# Editing a minibinder against a bacterial DUF3795 protein

Target, a bacterial DUF3795 domain-containing protein: MDYIRMTAPCGLPCFACYLYLANEDPDMRALVSKELGIPPEKAVCKGCRDEGGKCSHLPMNCRVYPCADRRGISFCCDCPEFPCDFLQPYADNAKLWHNTKVFNLCLIKKMGLEHWAKTKAERVLRAYSCEKWRL

Starting design, an 87-residue minibinder: SKEYREKVKKILAELEKEFLESGLSEKTAKALVKDFKHEVPLPVEDFLEERKDKLNEEELEKLAVEFIRKQMKEFADEILSIIKSVR

Predicted structure:
């Protein structure tokens, strides 16, 4: 797995994301479609870097990807403005894995990308939806 | 117990306050507190499991609060140190 390609600049692990997995799992795709209230054809993601920050499952374009691209950095933890307002999570919903961005970027900085991706990323992501898939 | 839950809530409030005082936004501070809440239960369970046969419930809750506070301080120090090193 190419973890640089499959980890968003904002720290979300695309390789473990439910929307990425939905590409190859029709049952997960149907569940994601139902949970997000979007058509099944939009309930997928190829990864933030492959989609250029213009993911079909989002109601608006991502601000983080074009900023990181413009600055020439791979991850927002390499930016002197870290952690900036574009990383603001939807913190009021404990079930939203988008809350993990700053934490993941800190872990990437501490552990290195490959070690974090192999040992930590999925557990952190799944803790937000451990009872049932709800996002 | 109710006393235990109140002490844990105070620890979480202290963590959020420390992030806010360091200059992090309210949303970032709350998100990091939620990340802490998801990280700490497993180590706490392991800590208590090792001691449950030797201590009564009141003693276990007292030690759990102390353990959680230590984990909170380490979490805060580590996160803030990383953020500072980037800037």
């Amino acid at each position: 797995m190419d973890y640089i390609r499959m980890t968003a600049p904002c720290g979300l692990p695309c390789f473990a994301c439910y929307l990425y997995l939905a590409n190859e799992d029709p049952d997960m795709r149907a569940l994601v479609s139902k949970e997000l209230g979007i058509p099944p054809e939009k309930a997928v993601c190829k990864g933030c870097r492959d989609e250029g920050g213009k993911c079909s499952h989002l109601p608006m374009n991502c601000r983080v990807y074009p900023c990181a691209d413009r600055r020439g950095i791979s991850f927002c933890c390499d930016c002197p403005e870290f952690p900036c307002d574009f990383l603001q999570p939807y913190a009021d919903n404990a079930k939203l894995w988008h809350n993990t961005k700053v934490f993941n970027l800190c872990l990437i900085k501490k552990m290195g990308l490959e070690h974090w991706a192999k040992t930590k990323a999925e557990r952190v992501l799944r803790a937000y939806s451990c009872e049932k898939w709800r996002l | 117990s109710k006393e235990y839950r109140e002490k844990v809530k105070k620890i979480l409030a202290e963590l959020e306050k420390e992030f806010l005082e360091s200059g992090l936004s309210e949303k970032t501070a709350k998100a990091l507190v939620k990340d802490f809440k998801h990280e700490v239960p497993l180590p706490v369970e392991d800590f208590l499991e090792e001691r449950k046969d030797k201590l009564n419930e009141e003693e276990l809750e007292k030690l759990a609060v102390e353990f959680i506070r230590k984990q909170m301080k380490e979490f805060a120090d580590e996160i803030l140190s990383i953020i500072k090193s980037v800037r």

The binder meets the target mainly through its second and third helices. Binder Leu32, Phe75 and Ile79 gather around Phe103, on a target helix that also presents Val102, Cys106, Lys109 and Lys110. Helix 2 reaches across to the target's Ala94 and Tyr128, while the end of helix 3 lies against its Phe82 and Pro83.

Nothing here was measured: the structures and the effects on binding all come from a structure prediction model. Each mutant is made from, and compared with, the best design so far, called the incumbent. Edited positions always belong to the binder.

## The central patch and the target's tail

For the mutant Ile79→Met, predicted affinity is similar to that of the starting design. Both side chains rest against target Phe103 and Cys106, so this greasy patch seems to accept a flexible chain as readily as a branched one. Binder Pro41 also picks up a contact with target Trp133, to no evident benefit. Ile79 stays.

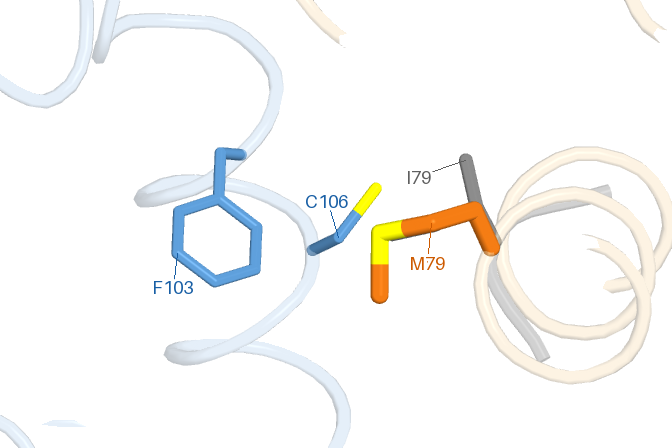
Ile79→Met beside Phe103 and Cys106, with the old side chain in gray, the new one in orange and target residues in blue. These views use one predicted model apiece and draw its polar contacts as dashes; the description keeps to bonds found in a majority of the models.

The Pro41→Ala mutant is predicted to bind more avidly than the incumbent. Proline, in helix 2, makes no steady contact, whereas alanine meets Trp133 in the target's C-terminal tail. Farther off, binder Ser25 gains a hydrogen bond to target Asp85, and binder Thr28 reaches target Pro83. Proline cannot donate a backbone hydrogen bond, so replacing it may let the whole helix sit better. This mutant becomes the incumbent.

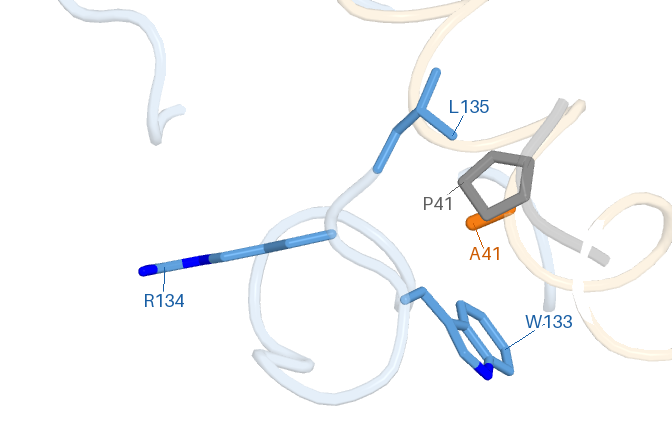
Pro41→Ala with target Trp133, Arg134 and Leu135.

## The polar contacts of helix 2

Against the incumbent, Lys34→Ser + Lys37→Gln + Val40→Ala is predicted to make a better binder. Lys34 merely leans on target Ala94 and Tyr128; serine hydrogen-bonds to the backbone of the first and to the second. Lys37 touches the target's terminal Leu135, whereas glutamine lies along Arg134 and bonds to the Leu135 backbone through both its side chain and its main chain. Ala40 keeps valine's contact with Leu135, and binder Lys30 gains a salt bridge to target Asp92.

Neutral polar groups plausibly suit these backbone partners better than long lysines do, although the credit cannot be divided among the edits. All three are carried forward.

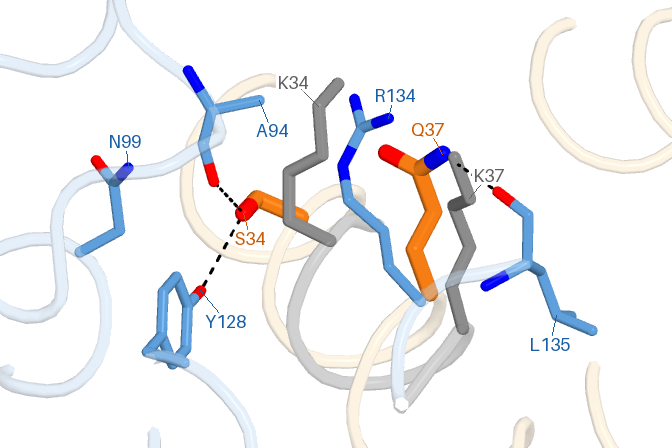
Lys34→Ser and Lys37→Gln with target Ala94, Tyr128, Arg134 and Leu135.

The modelled verdict on Lys30→Tyr + Gln37→Phe + Leu42→Phe is a large loss of affinity. Tyr30 gives up the salt bridge to target Asp92 and finds no steady partner. Phe37 spreads over target Trp133, Arg134 and Leu135, but the hydrogen bonds are gone. Phe42 reaches target Ala127 and Cys130, where leucine only grazes Trp133. The added aromatic surface apparently fails to repay the lost polar contacts, and the incumbent stands.

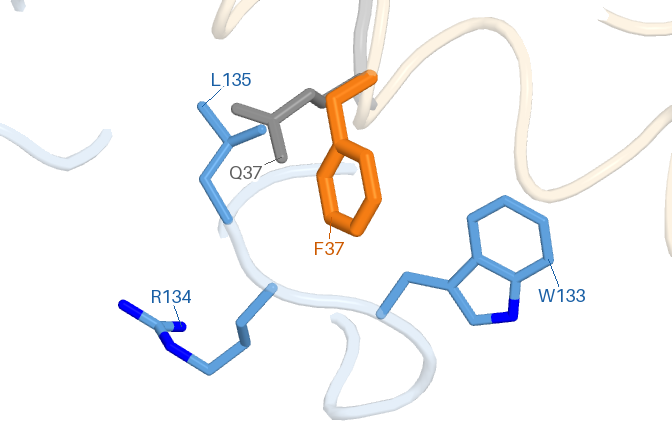
Gln37→Phe with target Trp133, Arg134 and Leu135.

With Ser34→Met + Asp35→Ser + Ala40→Met in place, the binder's hold is expected to loosen. Met34 still touches target Ala94 and Tyr128 but bonds to neither. Ser35 stays against target Phe103 while losing aspartate's hydrogen bonds to Tyr128, and Met40 keeps the contact with Leu135. The salt bridge from binder Lys30 also disappears. Stripping Tyr128 of its polar partners is a likely cause, though no edit is isolated. None is kept.

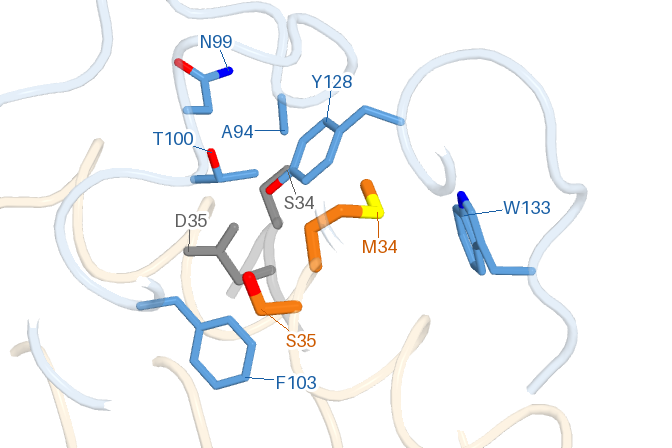
Ser34→Met and Asp35→Ser with target Ala94, Phe103 and Tyr128.

With Thr28→Phe + Leu32→Phe + Gln37→Phe, computed affinity falls steeply. Phe28 adds target Cys84, Leu87 and Gln88 to threonine's partners, Pro83 and Val102. Phe32 adds Cys106 to leucine's Val102 and Phe103. Yet binder Leu24, Ser25 and Lys27 lose contacts with target Pro83 and Asp85, as though the rings prop this end of the helix away. Phe37 again forfeits the bonds to target Leu135. Touching more residues need not mean fitting better, and the mutant is dropped.

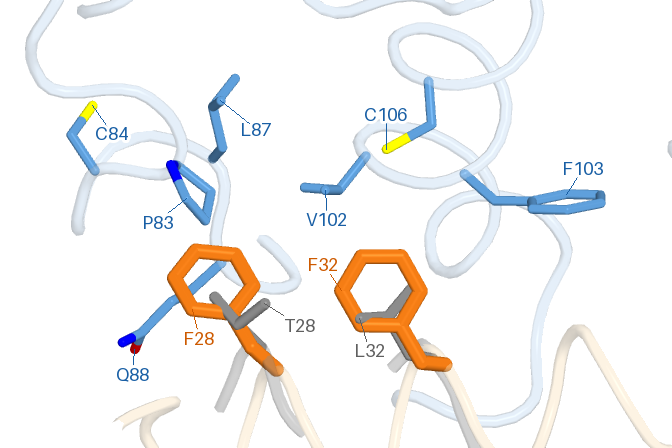
Thr28→Phe and Leu32→Phe among target Pro83, Gln88, Val102, Phe103 and Cys106.

## Along helices 2 and 3

For Glu45→Lys, predicted affinity is about the same as the incumbent's. Target Lys132 is nearby, but neither side chain makes a steady contact in this comparison, which may be why reversing the charge matters so little. Glu45 remains.

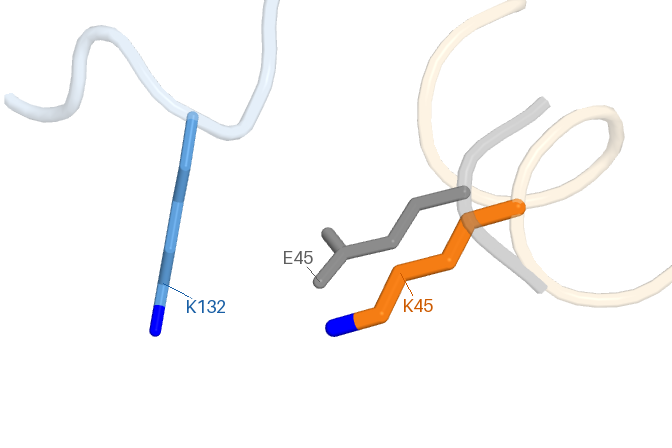
Glu45→Lys near target Lys132.

The Ile82→Val mutant is likely to bind about as well as the incumbent. On helix 3, valine reaches the same target residues as isoleucine, Cys106 and Lys109, so the extra carbon appears dispensable. Ile82 is retained.

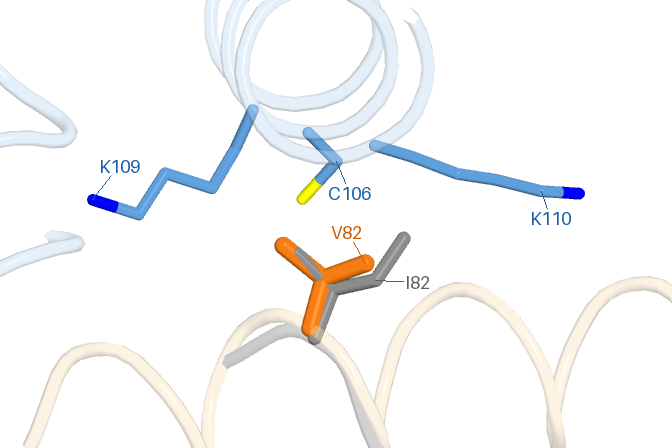
Ile82→Val with target Cys106, Lys109 and Lys110.

Gln37→Arg + Ala40→Val + Glu78→Leu is predicted to leave a far poorer binder. The model cannot place this mutant with confidence, so only the old contacts can be read. Gln37 and Ala40 hold target Leu135, and Glu78 forms a salt bridge with target Lys110. Leucine cannot make that bridge, and Arg37 would bring positive charge close to target Arg134. Either could contribute; valine is a weaker suspect, since earlier designs accommodate it at position 40. The incumbent stands.

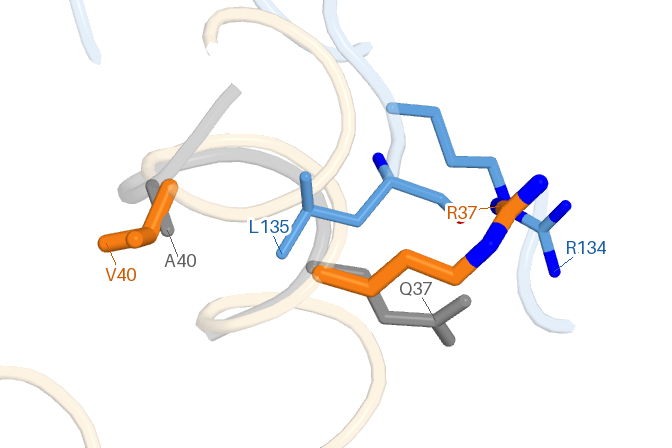
Gln37→Arg and Ala40→Val, overlaid on the incumbent's pose beside target Arg134 and Leu135.

## Helix 1 and the far half of helix 2

The computed verdict on Tyr4→Lys is a gain in affinity. Neither residue, on helix 1, makes steady contact with the target, and the only interface change is that binder Val44 leaves target Leu135. The contacts do not explain this result. The mutant becomes the incumbent.

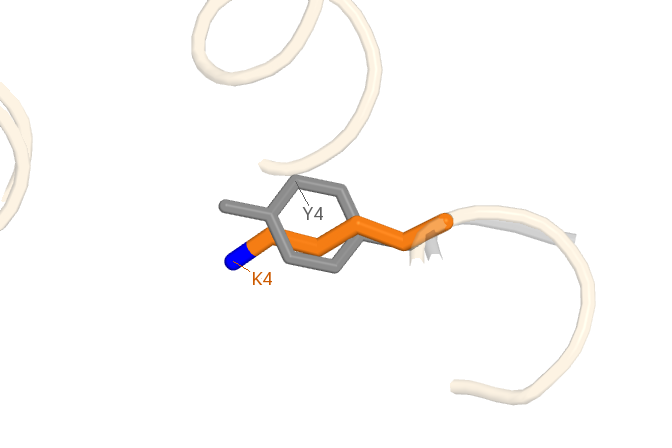
Tyr4→Lys, with no target residue close enough to be drawn.

With His38→Phe + Leu42→Asp + Ile82→Val present, the binder's grip is expected to stay about the same. Phe38 keeps histidine's target neighbours, Ala127, Tyr128 and Arg134. Asp42 only brushes target Trp133, which leucine rests against, and Val82 keeps Cys106 and Lys109 but no longer reaches Lys110. Binder Gln37 loses its side-chain bond to target Leu135 while retaining the main-chain one. These positions seem forgiving, unless the effects cancel. No edit is adopted.

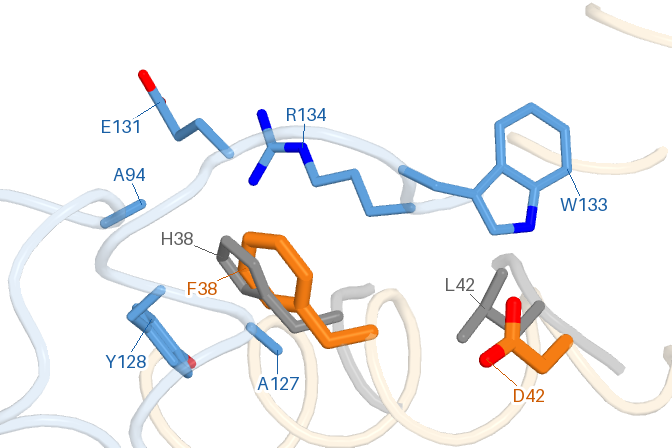
His38→Phe and Leu42→Asp with target Ala127, Tyr128, Trp133 and Arg134.

With Ala40→Arg, predicted affinity drops sharply. Alanine sits against target Leu135, whereas arginine finds no steady partner. Binder Gln37 loses target Arg134, and even the distant binder Lys27 and Val86 lose contacts, with target Gln88 and Lys109 respectively. A long, charged side chain seems unable to share this space with the tail and may disturb the wider pose. Ala40 stays.

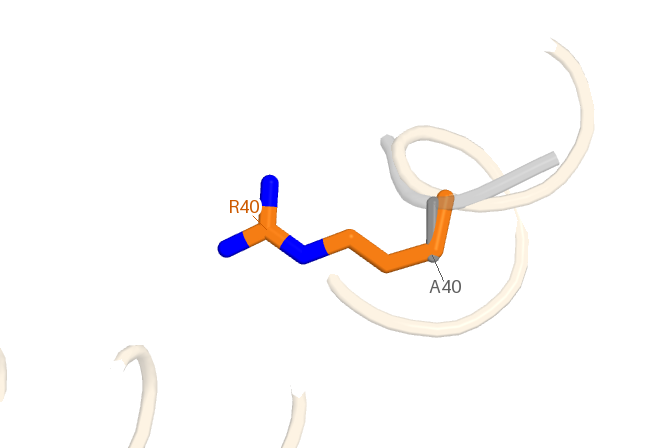
Ala40→Arg, with the old binder overlaid on the new pose and no target residue close enough to be drawn.

## Around target Val102 and Phe103

For Leu32→His, predicted affinity is far below the incumbent's, and no reliable complex emerges. Leucine nestles against target Val102 and Phe103. Histidine would put a rigid, polar ring on this nonpolar surface, probably with no partner for its nitrogens. Because the edit is made alone, it is good evidence that position 32 matters. Leu32 is kept.

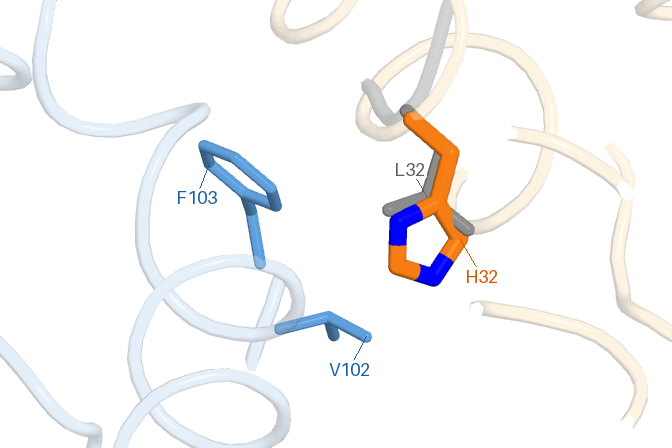
Leu32→His, overlaid on the incumbent's pose beside target Val102 and Phe103.

The Lys27→Asp + Ala31→Lys + Arg87→Asn mutant is likely to bind much less avidly than the incumbent. Its docking is too uncertain to show new contacts. In the incumbent, Lys27 lies against target Asp85, Gln88 and Ala91, Ala31 meets target Asn99, and Arg87 hydrogen-bonds to the backbone of target Phe82. Asp27 could be repelled by Asp85, Lys31 could crowd Asn99, and Asn87 may be too short to reach. These possibilities cannot be separated, and the mutant is set aside.

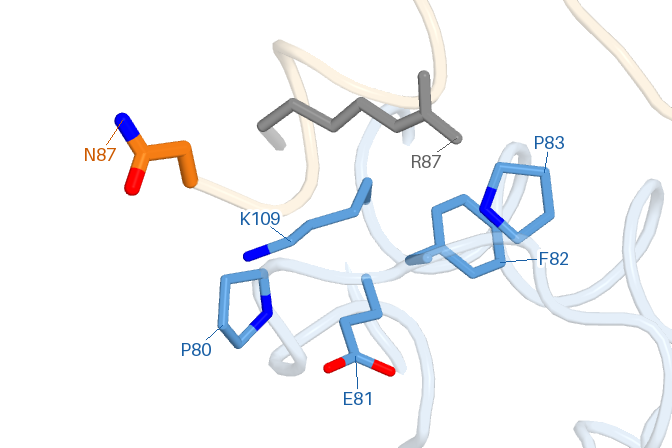
Arg87→Asn, overlaid on the incumbent's pose near target Glu81, Phe82 and Pro83.

## The face of helix 2

Against the incumbent, His38→Phe alone is predicted to leave binding essentially unchanged. The new ring keeps target Ala127, Tyr128 and Arg134 and adds Trp133, while binder Gln37 again loses its side-chain bond to target Leu135. Either flat ring appears to fill this spot adequately. His38 remains.

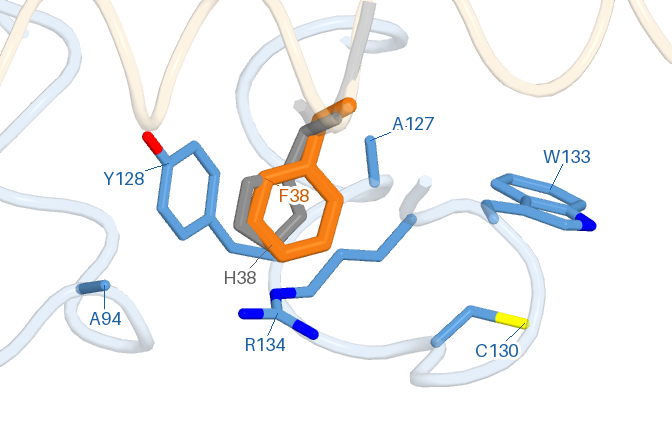
His38→Phe with target Ala127, Tyr128, Trp133 and Arg134.

The modelled verdict on Ala40→Leu is a loss of affinity. Although hydrophobic, leucine fails to keep alanine's contact with target Leu135. Binder Phe36 loses that residue too, and binder Gln37 loses both its main-chain bond to it and its contact with Arg134. Taken with the arginine result, this suggests that bulk here tends to dislodge the tail. Valine and methionine can keep the Leu135 contact, but neither is tested alone against alanine. Ala40 stays.

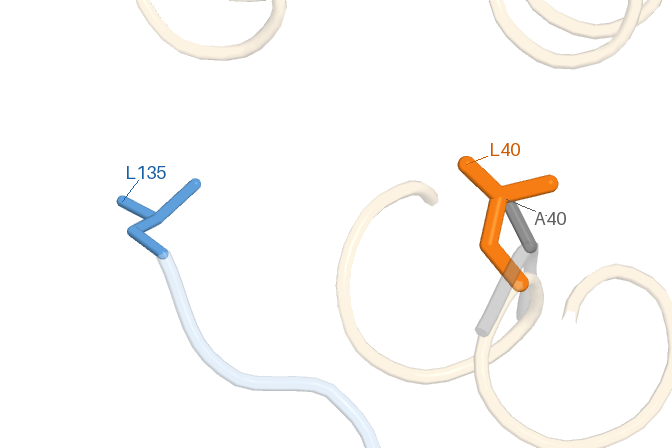
Ala40→Leu beside target Leu135.

With Lys30→Arg in place, the binder's hold is expected to remain much as it is. Arginine preserves the salt bridge to target Asp92, so either positive side chain seems to serve. Lys30 is retained.

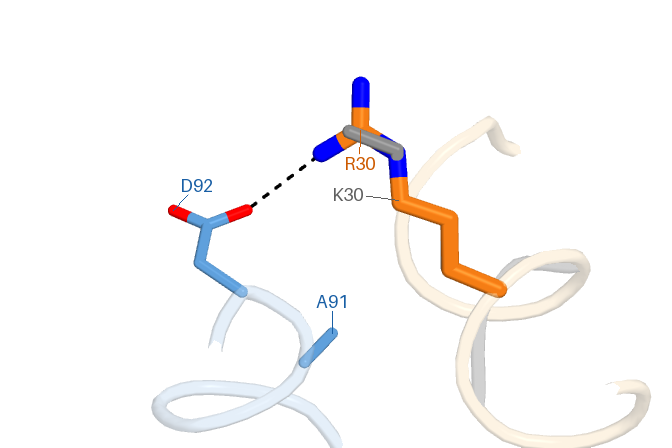
Lys30→Arg with target Ala91 and Asp92.

## What the target wants

The best design overall carries Tyr4→Lys + Lys34→Ser + Lys37→Gln + Val40→Ala + Pro41→Ala. It is predicted to bind far better than the starting design, with a confidently modelled interface.

Final design: SKEKREKVKKILAELEKEFLESGLSEKTAKALVSDFQHEAALPVEDFLEERKDKLNEEELEKLAVEFIRKQMKEFADEILSIIKSVR

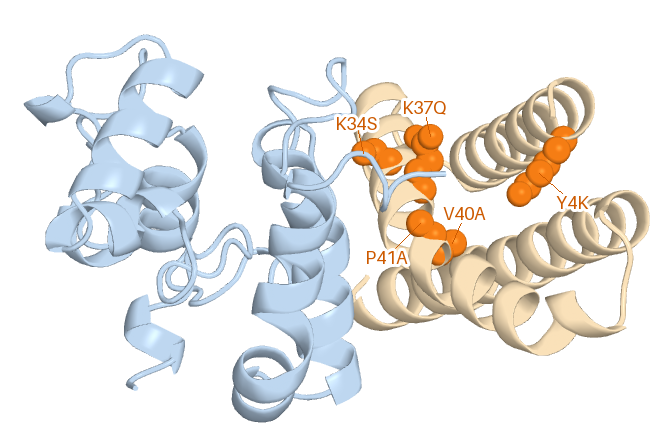
The whole final complex, with the target in pale blue, the binder in pale orange and the side chains that differ from the start as orange spheres.

The predictions favor a hydrophobic centre over target Val102, Phe103 and Cys106, built from binder Leu32, Phe75, Ile79 and Ile82. Methionine also serves at 79 and valine at 82, but histidine at 32 is strongly disfavored.

Around this centre they favor well-placed polar groups: binder Ser34 and Asp35 for target Tyr128, Gln37 for the Leu135 backbone, lysine or arginine at 30 for Asp92, and Glu78 for Lys110. Support for these comes mostly from combined edits. Beside the target's tail, the model prefers alanine at binder positions 40 and 41 and accepts histidine or phenylalanine at 38. It also prefers Lys4, for reasons the interface does not reveal.

The predictions weigh against proline at 41, leucine or arginine at 40, and combinations that trade hydrogen bonds and salt bridges along helix 2 for large hydrophobic side chains.